An arginine on a loop of the target sits at the heart of this site, surrounded by the heavy-chain CDRs of the starting antibody Fv. The target is the UPF0434 protein C7450_105185 from Pseudomonadota.

Target sequence: MTNEPTSPANPASDEPSVAEGTRVDPKLLEILVCPLTKANLEYDAARQELISRPAKLAYPIRDGIPIMLPEEARSIE

Starting Fv: VH: QVQLVQSGAEVKKPGASVKVSCKAFGYTFTDAVIHWVRQAPGQGLEWVGWIDPEDGYSRYAQKFQGRVTMTRDTSISTAYMELSRLRSDDTAVYYCARYLRSSSGDEDWYWGQGTMVTVSS VL: DIQMTQSPSSVSASVGDRVTIACQASQSISNYLNWYQQRPGKAPQLLIYKASNLYSGVPSRFSGSGSGTDFTLTINSLQPEDFATYYCQQLFDPPFTFGGGTKLEIK

A model of the two together, with the target as the first chain:
Amino acid sequence: MTNEPTSPANPASDEPSVAEGTRVDPKLLEILVCPLTKANLEYDAARQELISRPAKLAYPIRDGIPIMLPEEARSIE
Amino acid sequence: QVQLVQSGAEVKKPGASVKVSCKAFGYTFTDAVIHWVRQAPGQGLEWVGWIDPEDGYSRYAQKFQGRVTMTRDTSISTAYMELSRLRSDDTAVYYCARYLRSSSGDEDWYWGQGTMVTVSS
Amino acid sequence: DIQMTQSPSSVSASVGDRVTIACQASQSISNYLNWYQQRPGKAPQLLIYKASNLYSGVPSRFSGSGSGTDFTLTINSLQPEDFATYYCQQLFDPPFTFGGGTKLEIK
């Protein structure tokens, strides 16, 4: 399974340093499962959530850290 | 029908602050996040930040950190962006954009009409 | 921050032409890329989300492709209403940066 984003610093625009700050690691997205259902999660980048369709919950991502607690999740549907 | 109505144009002096409002209609305000994007005259789009109206969590692009504050008032379904210590290069149209993801996974982006902020000496 | 490089900065074309616009990310963004159309004096409008999904109501002559770092918007058989500026935006990791834009002008 090849799901790691590989993006070495590329001079196509400028030699940017690696930006500081929180990022969602794409490899983490592929292995995270819902704590209730054990099913894979759907990443909603524009809302910064990890969605469990079977549980009807969206787990928030805050500062790049998934908060995988059902009581902190948004109910969907 | 979804609608985002922004406050009117503003003219400000350097050093002042501006607060732009974005009132939402036609959906449950706390179900969707609000992104703020600006566009200087004749220039491209620049992401300023976003706010989740559910809990008020916000995140800003680093160049605005310390000068921008995004808030909301859920009782009137309104998001706000306040920019302080204005400079002439803050002159731009400021847009709010609502992002919502459907149960089928489709994305829906709806943009307000924009608010022109002019900063001049 | 993830930098988005858009090319060309402008293109002249005729009605009926096929136009291709490129967008490159400074690191992999998987398929988390949107394309927007902006007509003069108007707010941007979504065309394509998640690299290749056509937004509701957008004509089928628009299509998007790509994944990782290299993305393409294609417009087949240009119509008069397609002369506008086009932007890509990465939506993988905040700040959600835009490309510099591509102005499509009538030849």
């Amino acid at each position: 399974m090849t799901n790691e984003p590989t993006s070495p610093a590329n001079p196509a625009s400028d030699e940017p340093s690696v930006a500081e700050g929180t990022r969602v690691d794409p490899k983490l997205l592929e292995i995270l499962v819902c704590p209730l259902t054990k099913a894979n999660l759907e990443y909603d980048a524009a809302r910064q959530e990890l969605i469990s369709r079977p549980a009807k919950l969206a787990y928030p991502i805050r500062d790049g850290i998934p908060i995988m607690l059902p009581e902190e999740a948004r109910s969907i549907e | 029908q979804v609608q985002l109505v922004q406050s009117g144009a503003e003219v400000k002096k350097p050093g002042a602050s501006v607060k732009v409002s974005c009132k939402a209609f036609g959906y449950t305000f706390t179900d969707a996040v609000i992104h703020w994007v600006r566009q200087a005259p004749g220039q491209g789009l620049e992401w300023v930040g976003w706010i989740d109206p559910e809990d008020g969590y916000s995140r800003y692009a680093q160049k605005f950190q310390g000068r921008v504050t995004m808030t909301r008032d859920t009782s009137i379904s309104t998001a706000y962006m306040e920019l302080s210590r204005l400079r002439s290069d803050d002159t731009a149209v400021y847009y709010c954009a609502r992002y919502l993801r459907s149960s089928s996974g489709d994305e829906d982006w709806y943009w307000g009409q924009g608010t022109m902020v002019t900063v001049s000496s | 921050d993830i930098q988005m490089t858009q090319s060309p900065s402008s293109v002249s074309a005729s009605v009926g032409d096929r136009v291709t616009i490129a967008c490159q990310a400074s690191q992999s963004i998987s398929n988390y890329l949107n394309w927007y159309q902006q007509r003069p004096g108007k707010a941007p409008q979504l065309l394509i989300y998640k690299a290749s999904n056509l937004y509701s109501g957008v004509p089928s002559r628009f299509s998007g492709s790509g994944s990782g770092t290299d993305f393409t918007l294609t417009i087949n058989s240009l119509q008069p209403e397609d002369f506008a500026t086009y932007y890509c935006q990465q939506l993988f990791d905040p700040p959600f940066t835009f490309g510099g834009g591509t102005k499509l002008e009538i030849k």

All structures here are predicted, and the binding outcomes are computed from them, not measured. Binder residues carry HC (heavy chain) or LC (light chain), numbered sequentially along each chain; the rest, including that arginine, R47, are the target's. Each trial mutates the best design so far, called the template.

## Trial 1

For HC D52K with LC P94E, predicted affinity declines from the template. HC D52 forms salt bridges with target R47 and R62, and LC P94 rests against Q48. The mutant cannot be placed reliably. A lysine facing arginines is a plausible culprit, but the lost proline may matter too.

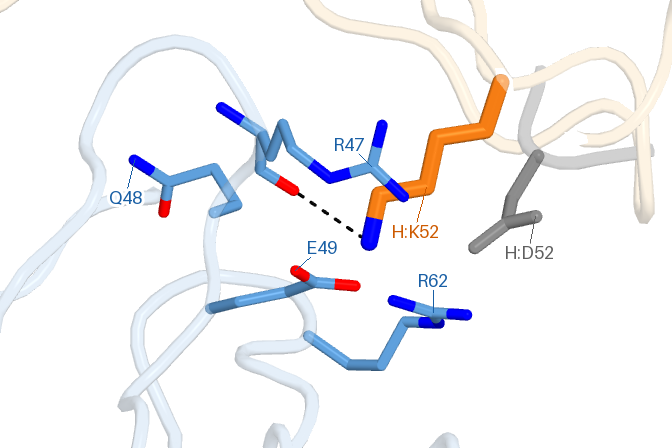
HC D52K near target R47, E49 and R62, with the old side chain gray, the new one orange and target residues blue. In every panel, a dashed line is a polar contact in that particular model; the text follows the consensus of the predictions, so the two can differ.

## Trial 2

HC R101Q and LC F96L modify the binder, and its predicted affinity holds about steady. The glutamine trades a salt bridge to target E42, and a like charge near R53, for hydrogen bonds to D44 and R53. LC L96 loses the ring's contact with A46, while the pose shifts and LC K50 pairs with E42. Gains and losses may cancel; the template stays.

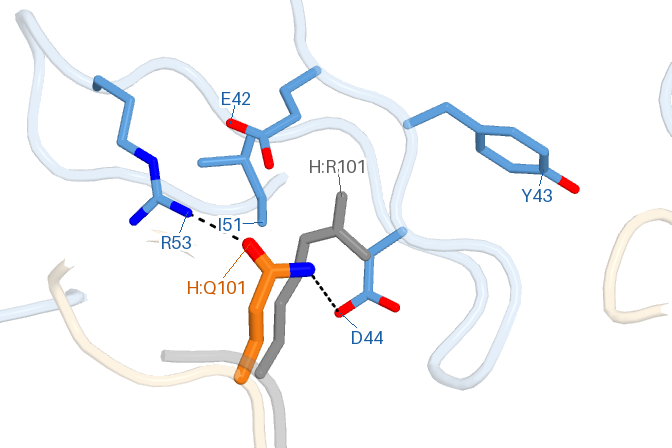
HC R101Q near target E42, D44 and R53.

## Trial 3

Honestly, the HC R101G plus HC S103R mutant looks like a step backward in the prediction. No trustworthy pose emerges. Glycine removes the side chain lying against target E42 and D44, and the new arginine puts positive charge where HC S103 has a backbone hydrogen bond with R53. Either could hurt.

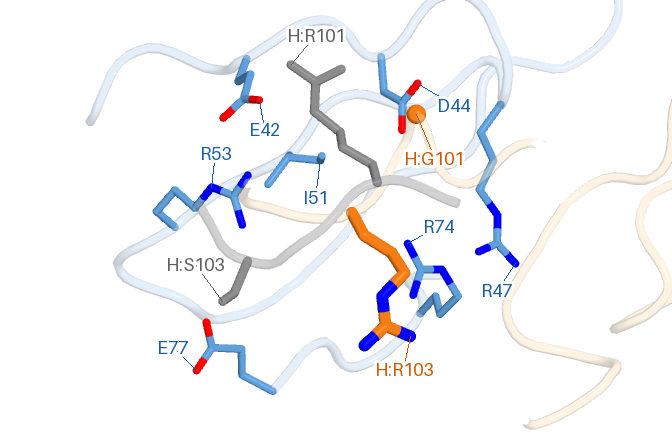
HC R101G and HC S103R, overlaid on the template's pose, near target E42, D44 and R53.

## Trial 4

Carrying HC D52Q and LC Y32I, the binder is predicted to bind more weakly than the template. Its placement is uncertain. Glutamine cannot reproduce the salt bridges to target R47 and R62, and isoleucine lacks the flat ring that covers Y43 and A45, so both are suspects.

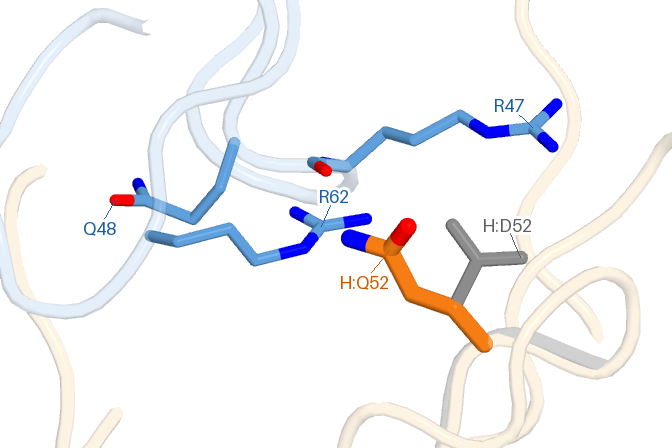
HC D52Q, overlaid on the template's pose, near target R47 and R62.

## Trial 5

From what the model says, HC Y57H with LC P94M likely diminishes binding. HC Y57 leans on target R62 and hydrogen-bonds to D63, while LC P94 touches Q48. The shorter histidine may not reach D63, though without a dependable pose that is a guess.

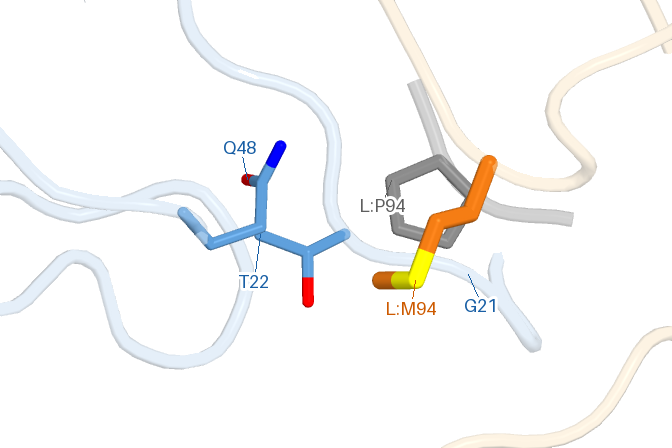
LC P94M near target G21, T22 and Q48.

## Trial 6

With HC T30W and HC R101T, computed affinity drops below the template's. The mutant has no convincing pose. HC T30 meets target R47 through a backbone hydrogen bond, so extra bulk offers no obvious gain, and threonine lacks the reach and charge with which HC R101 engages E42.

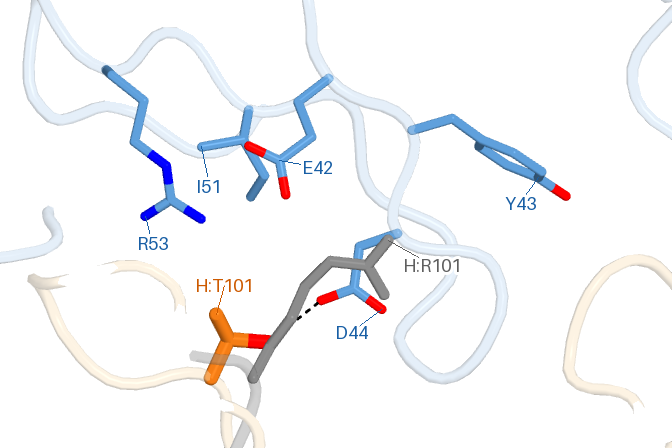
HC R101T near target E42, D44 and R53.

## Trial 7

The binder takes on HC R101I and HC S104G, and its modelled affinity falls. Isoleucine gives up the salt bridge to target E42. HC S104 has no stable target contact, but glycine could loosen CDR-H3. The complex is too uncertain to show a cause.

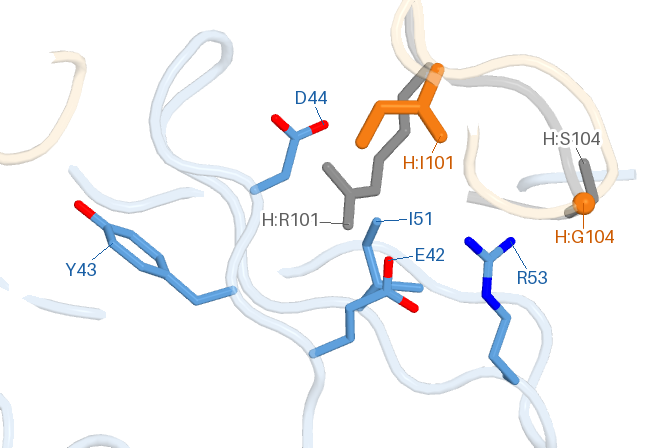
HC R101I and HC S104G, overlaid on the template's pose, near target E42, D44 and R53.

## Trial 8

Frankly, HC H35W with HC Y57R looks like a setback for predicted binding. The model finds no reliable fit. Tryptophan may crowd the spot where HC H35 hydrogen-bonds to the backbone of target A46, and arginine replaces a ring lying on R62 with a potentially repulsive charge. The starting Fv remains the template.

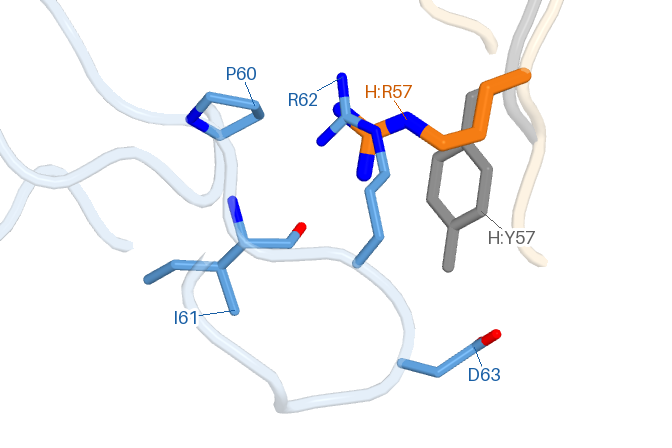
HC Y57R, overlaid on the template's pose, near target R62 and D63.

## Trial 9

Carrying LC D93N, the binder forms a stronger predicted interaction than the template. Both side chains lie against target R23, but asparagine adds a hydrogen bond to the V24 backbone as the pose shifts. Its amide can donate hydrogen bonds where aspartate only accepts, which may explain the gain. This becomes the template.

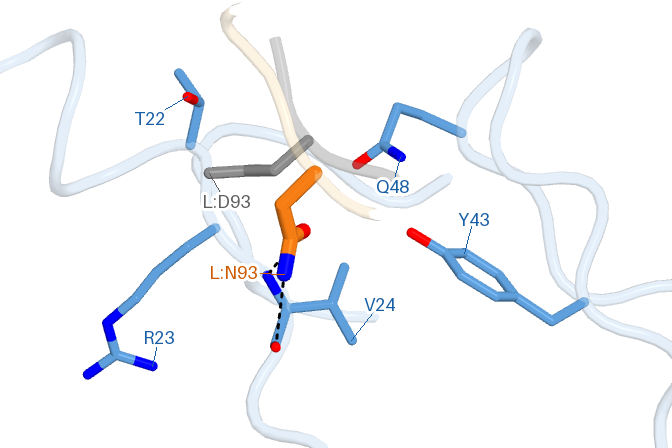
LC D93N near target R23, V24 and Y43.

## Trial 10

Going by the model, HC A32W with LC N93D likely weakens binding. The restored aspartate forms a salt bridge with target R23 but loses the V24 bond. HC A32 only grazes R47, and tryptophan finds no lasting contact. As the pose shifts, HC D31 and HC V33 let go of R47 and HC H35 loses its bond to A46. New CDR-H2 contacts with those residues apparently do not compensate.

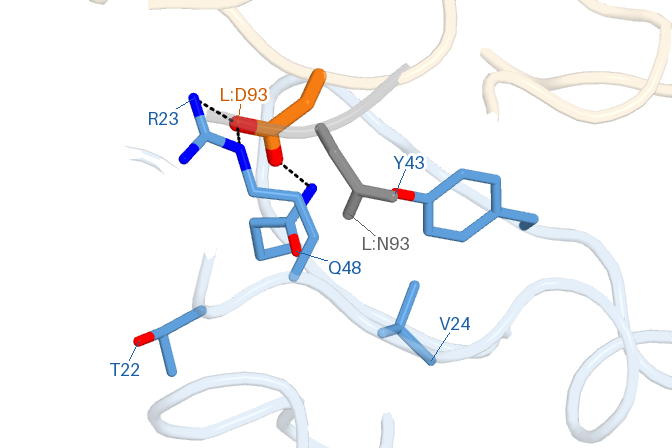
LC N93D near target R23, V24 and Y43.

## Trial 11

For HC R59Q with HC R101L, predicted affinity improves greatly over the template. HC R59 touches target V18 and pairs with D63, whereas glutamine just brushes T22 and Q48. HC L101 still rests on D44, giving up salt bridges to E42 and D44 but also removing a positive charge beside R53. Elsewhere, LC D1 gains a salt bridge to R23.

Relieving repulsion while keeping the packing may help. Charge alone seems insufficient, since glutamine, glycine, threonine and isoleucine at HC 101 bring no gain in their own pairings. Both mutations enter the template.

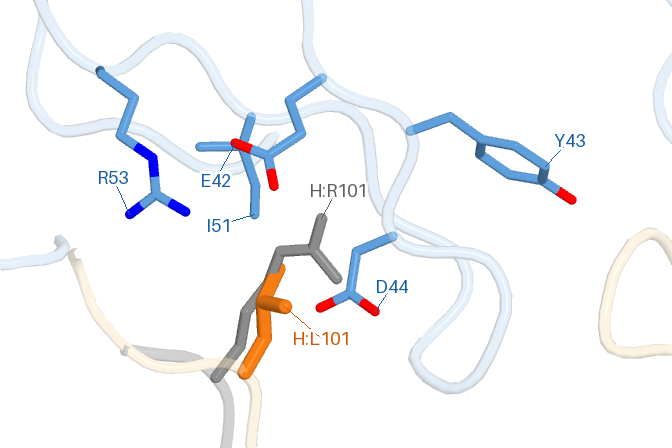
HC R101L near target E42, D44 and R53.

## Trial 12

HC S58T and HC Q59R alter the binder, and its computed affinity falls sharply. Neither residue at HC 58 holds a target contact. The returning arginine packs against and hydrogen-bonds to target T22, which glutamine only skims, so the contacts do not explain the loss.

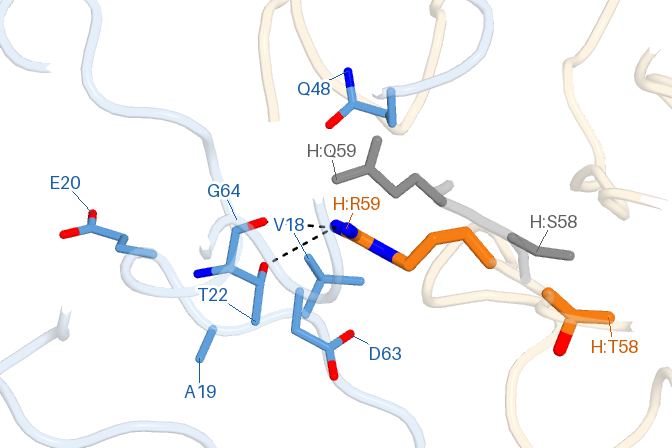
HC S58T and HC Q59R near target T22, Q48 and D63.

## Trial 13

Honestly, the HC V33A plus HC D52E mutant looks like an improvement in the model. The contacts are unchanged: HC 33 touches target R47, and HC 52 forms a salt bridge with it while sitting near the like-charged E49. Perhaps a smaller neighbour and a longer acid fit around the arginine better. Both are carried forward.

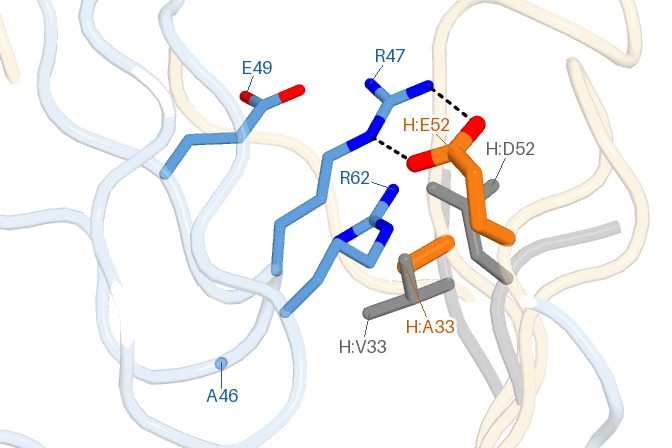
HC V33A and HC D52E near target R47 and E49.

## Trial 14

Carrying HC S103D and LC N93M, the binder roughly matches the template in predicted strength. HC D103 swaps a backbone hydrogen bond with target R53 for a salt bridge. LC N93, by now touching R23 and hydrogen-bonding to Y43, gives way to a methionine against P26. HC Y57 also loses a bond to D63, and LC F92 its packing with Y43. The changes may offset each other, and neither is kept.

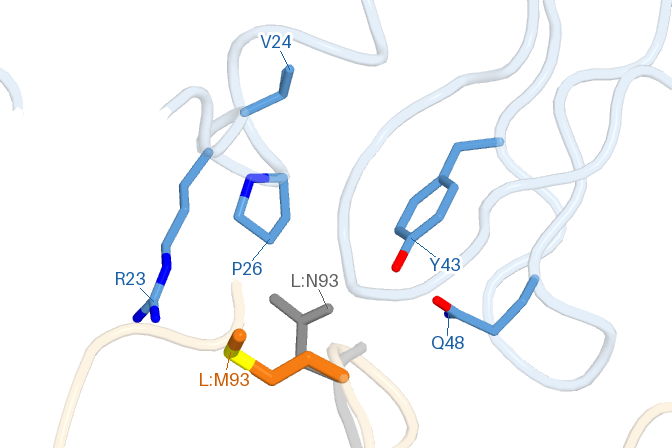
LC N93M near target R23, P26 and Y43.

## Trial 15

From what the model says, HC L101R likely diminishes binding a great deal. Leucine sits against target D44, and with arginine back the binder cannot be docked with confidence. This single mutation shows that the template favors leucine despite the nearby acids, possibly because R53 repels arginine.

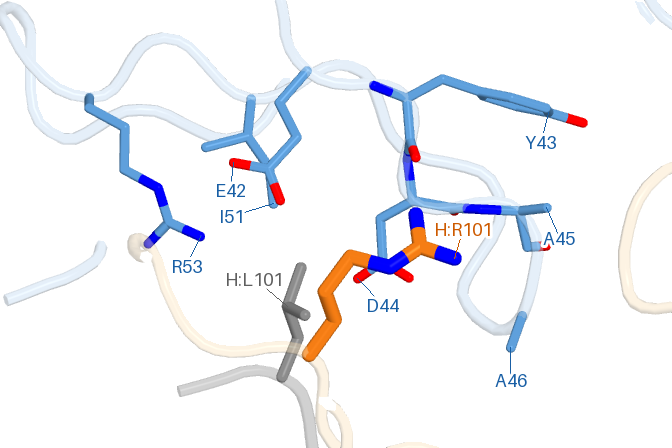
HC L101R, overlaid on the template's pose, near target E42, D44 and R53.

## Trial 16

With HC A33V and HC G105V, expected affinity declines steeply from the template. HC 33 touches target R47 either way, while HC V105 loses glycine's faint contact with E42 and R53. HC L101 gains I51 and LC K50 pairs with E42, but acidic HC D106 also approaches E42, and LC Y32 leaves A45. Crowding at R47 or a reshaped CDR-H3 could be responsible.

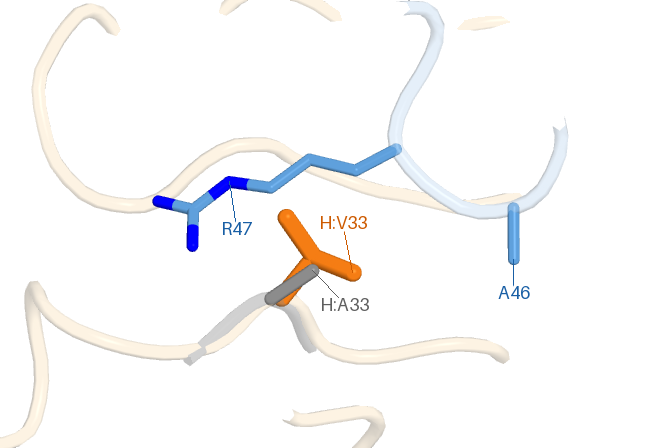
HC A33V near target A46 and R47.

## Trial 17

LC Y32V is the only change to the binder, and its predicted affinity falls a long way. Tyrosine covers target Y43 and A45 and hydrogen-bonds to the Y43 backbone; valine keeps none of this. The pose shifts, and LC F92 also loses its packing and backbone bond with Y43, suggesting that the tyrosine steadies this whole patch.

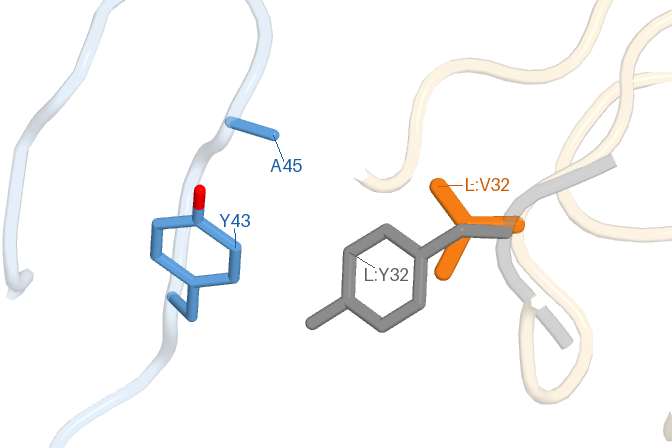
LC Y32V near target Y43 and A45.

## What this target wants

The best design is the template from trial 13, carrying HC V33A, HC D52E, HC R59Q, HC R101L and LC D93N. It is predicted to bind far better than the start, with a confidently modelled interface.

Final Fv: VH: QVQLVQSGAEVKKPGASVKVSCKAFGYTFTDAAIHWVRQAPGQGLEWVGWIEPEDGYSQYAQKFQGRVTMTRDTSISTAYMELSRLRSDDTAVYYCARYLLSSSGDEDWYWGQGTMVTVSS VL: DIQMTQSPSSVSASVGDRVTIACQASQSISNYLNWYQQRPGKAPQLLIYKASNLYSGVPSRFSGSGSGTDFTLTINSLQPEDFATYYCQQLFNPPFTFGGGTKLEIK

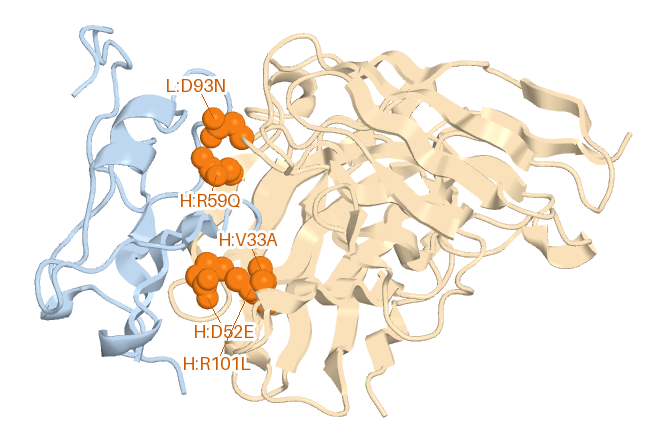
The final complex, with the target pale blue, the binder pale orange and side chains that differ from the start as orange spheres.

The predictions favor a snug pocket for target R47: an acid at HC 52 and a small residue at HC 33, best as glutamate with alanine, flanked by the rings of HC W50 and HC Y99. HC H35 holds A46 and HC Y57 engages R62 and D63, though neither is tested alone.

Single mutations give the clearest preferences: leucine at HC 101 against target D44, tyrosine at LC 32 over Y43 and A45, and a neutral amide over an acid at LC 93. Glutamine at HC 59 is favored on paired evidence only.

The predictions argue against arginine at HC 101 and probably HC 59, against shrinking LC Y32 and, less certainly, against losing the acid at HC 52 or adding tryptophan around CDR-H1. An extra salt bridge is no guarantee here, and at these positions the model often prefers a neutral side chain that fits.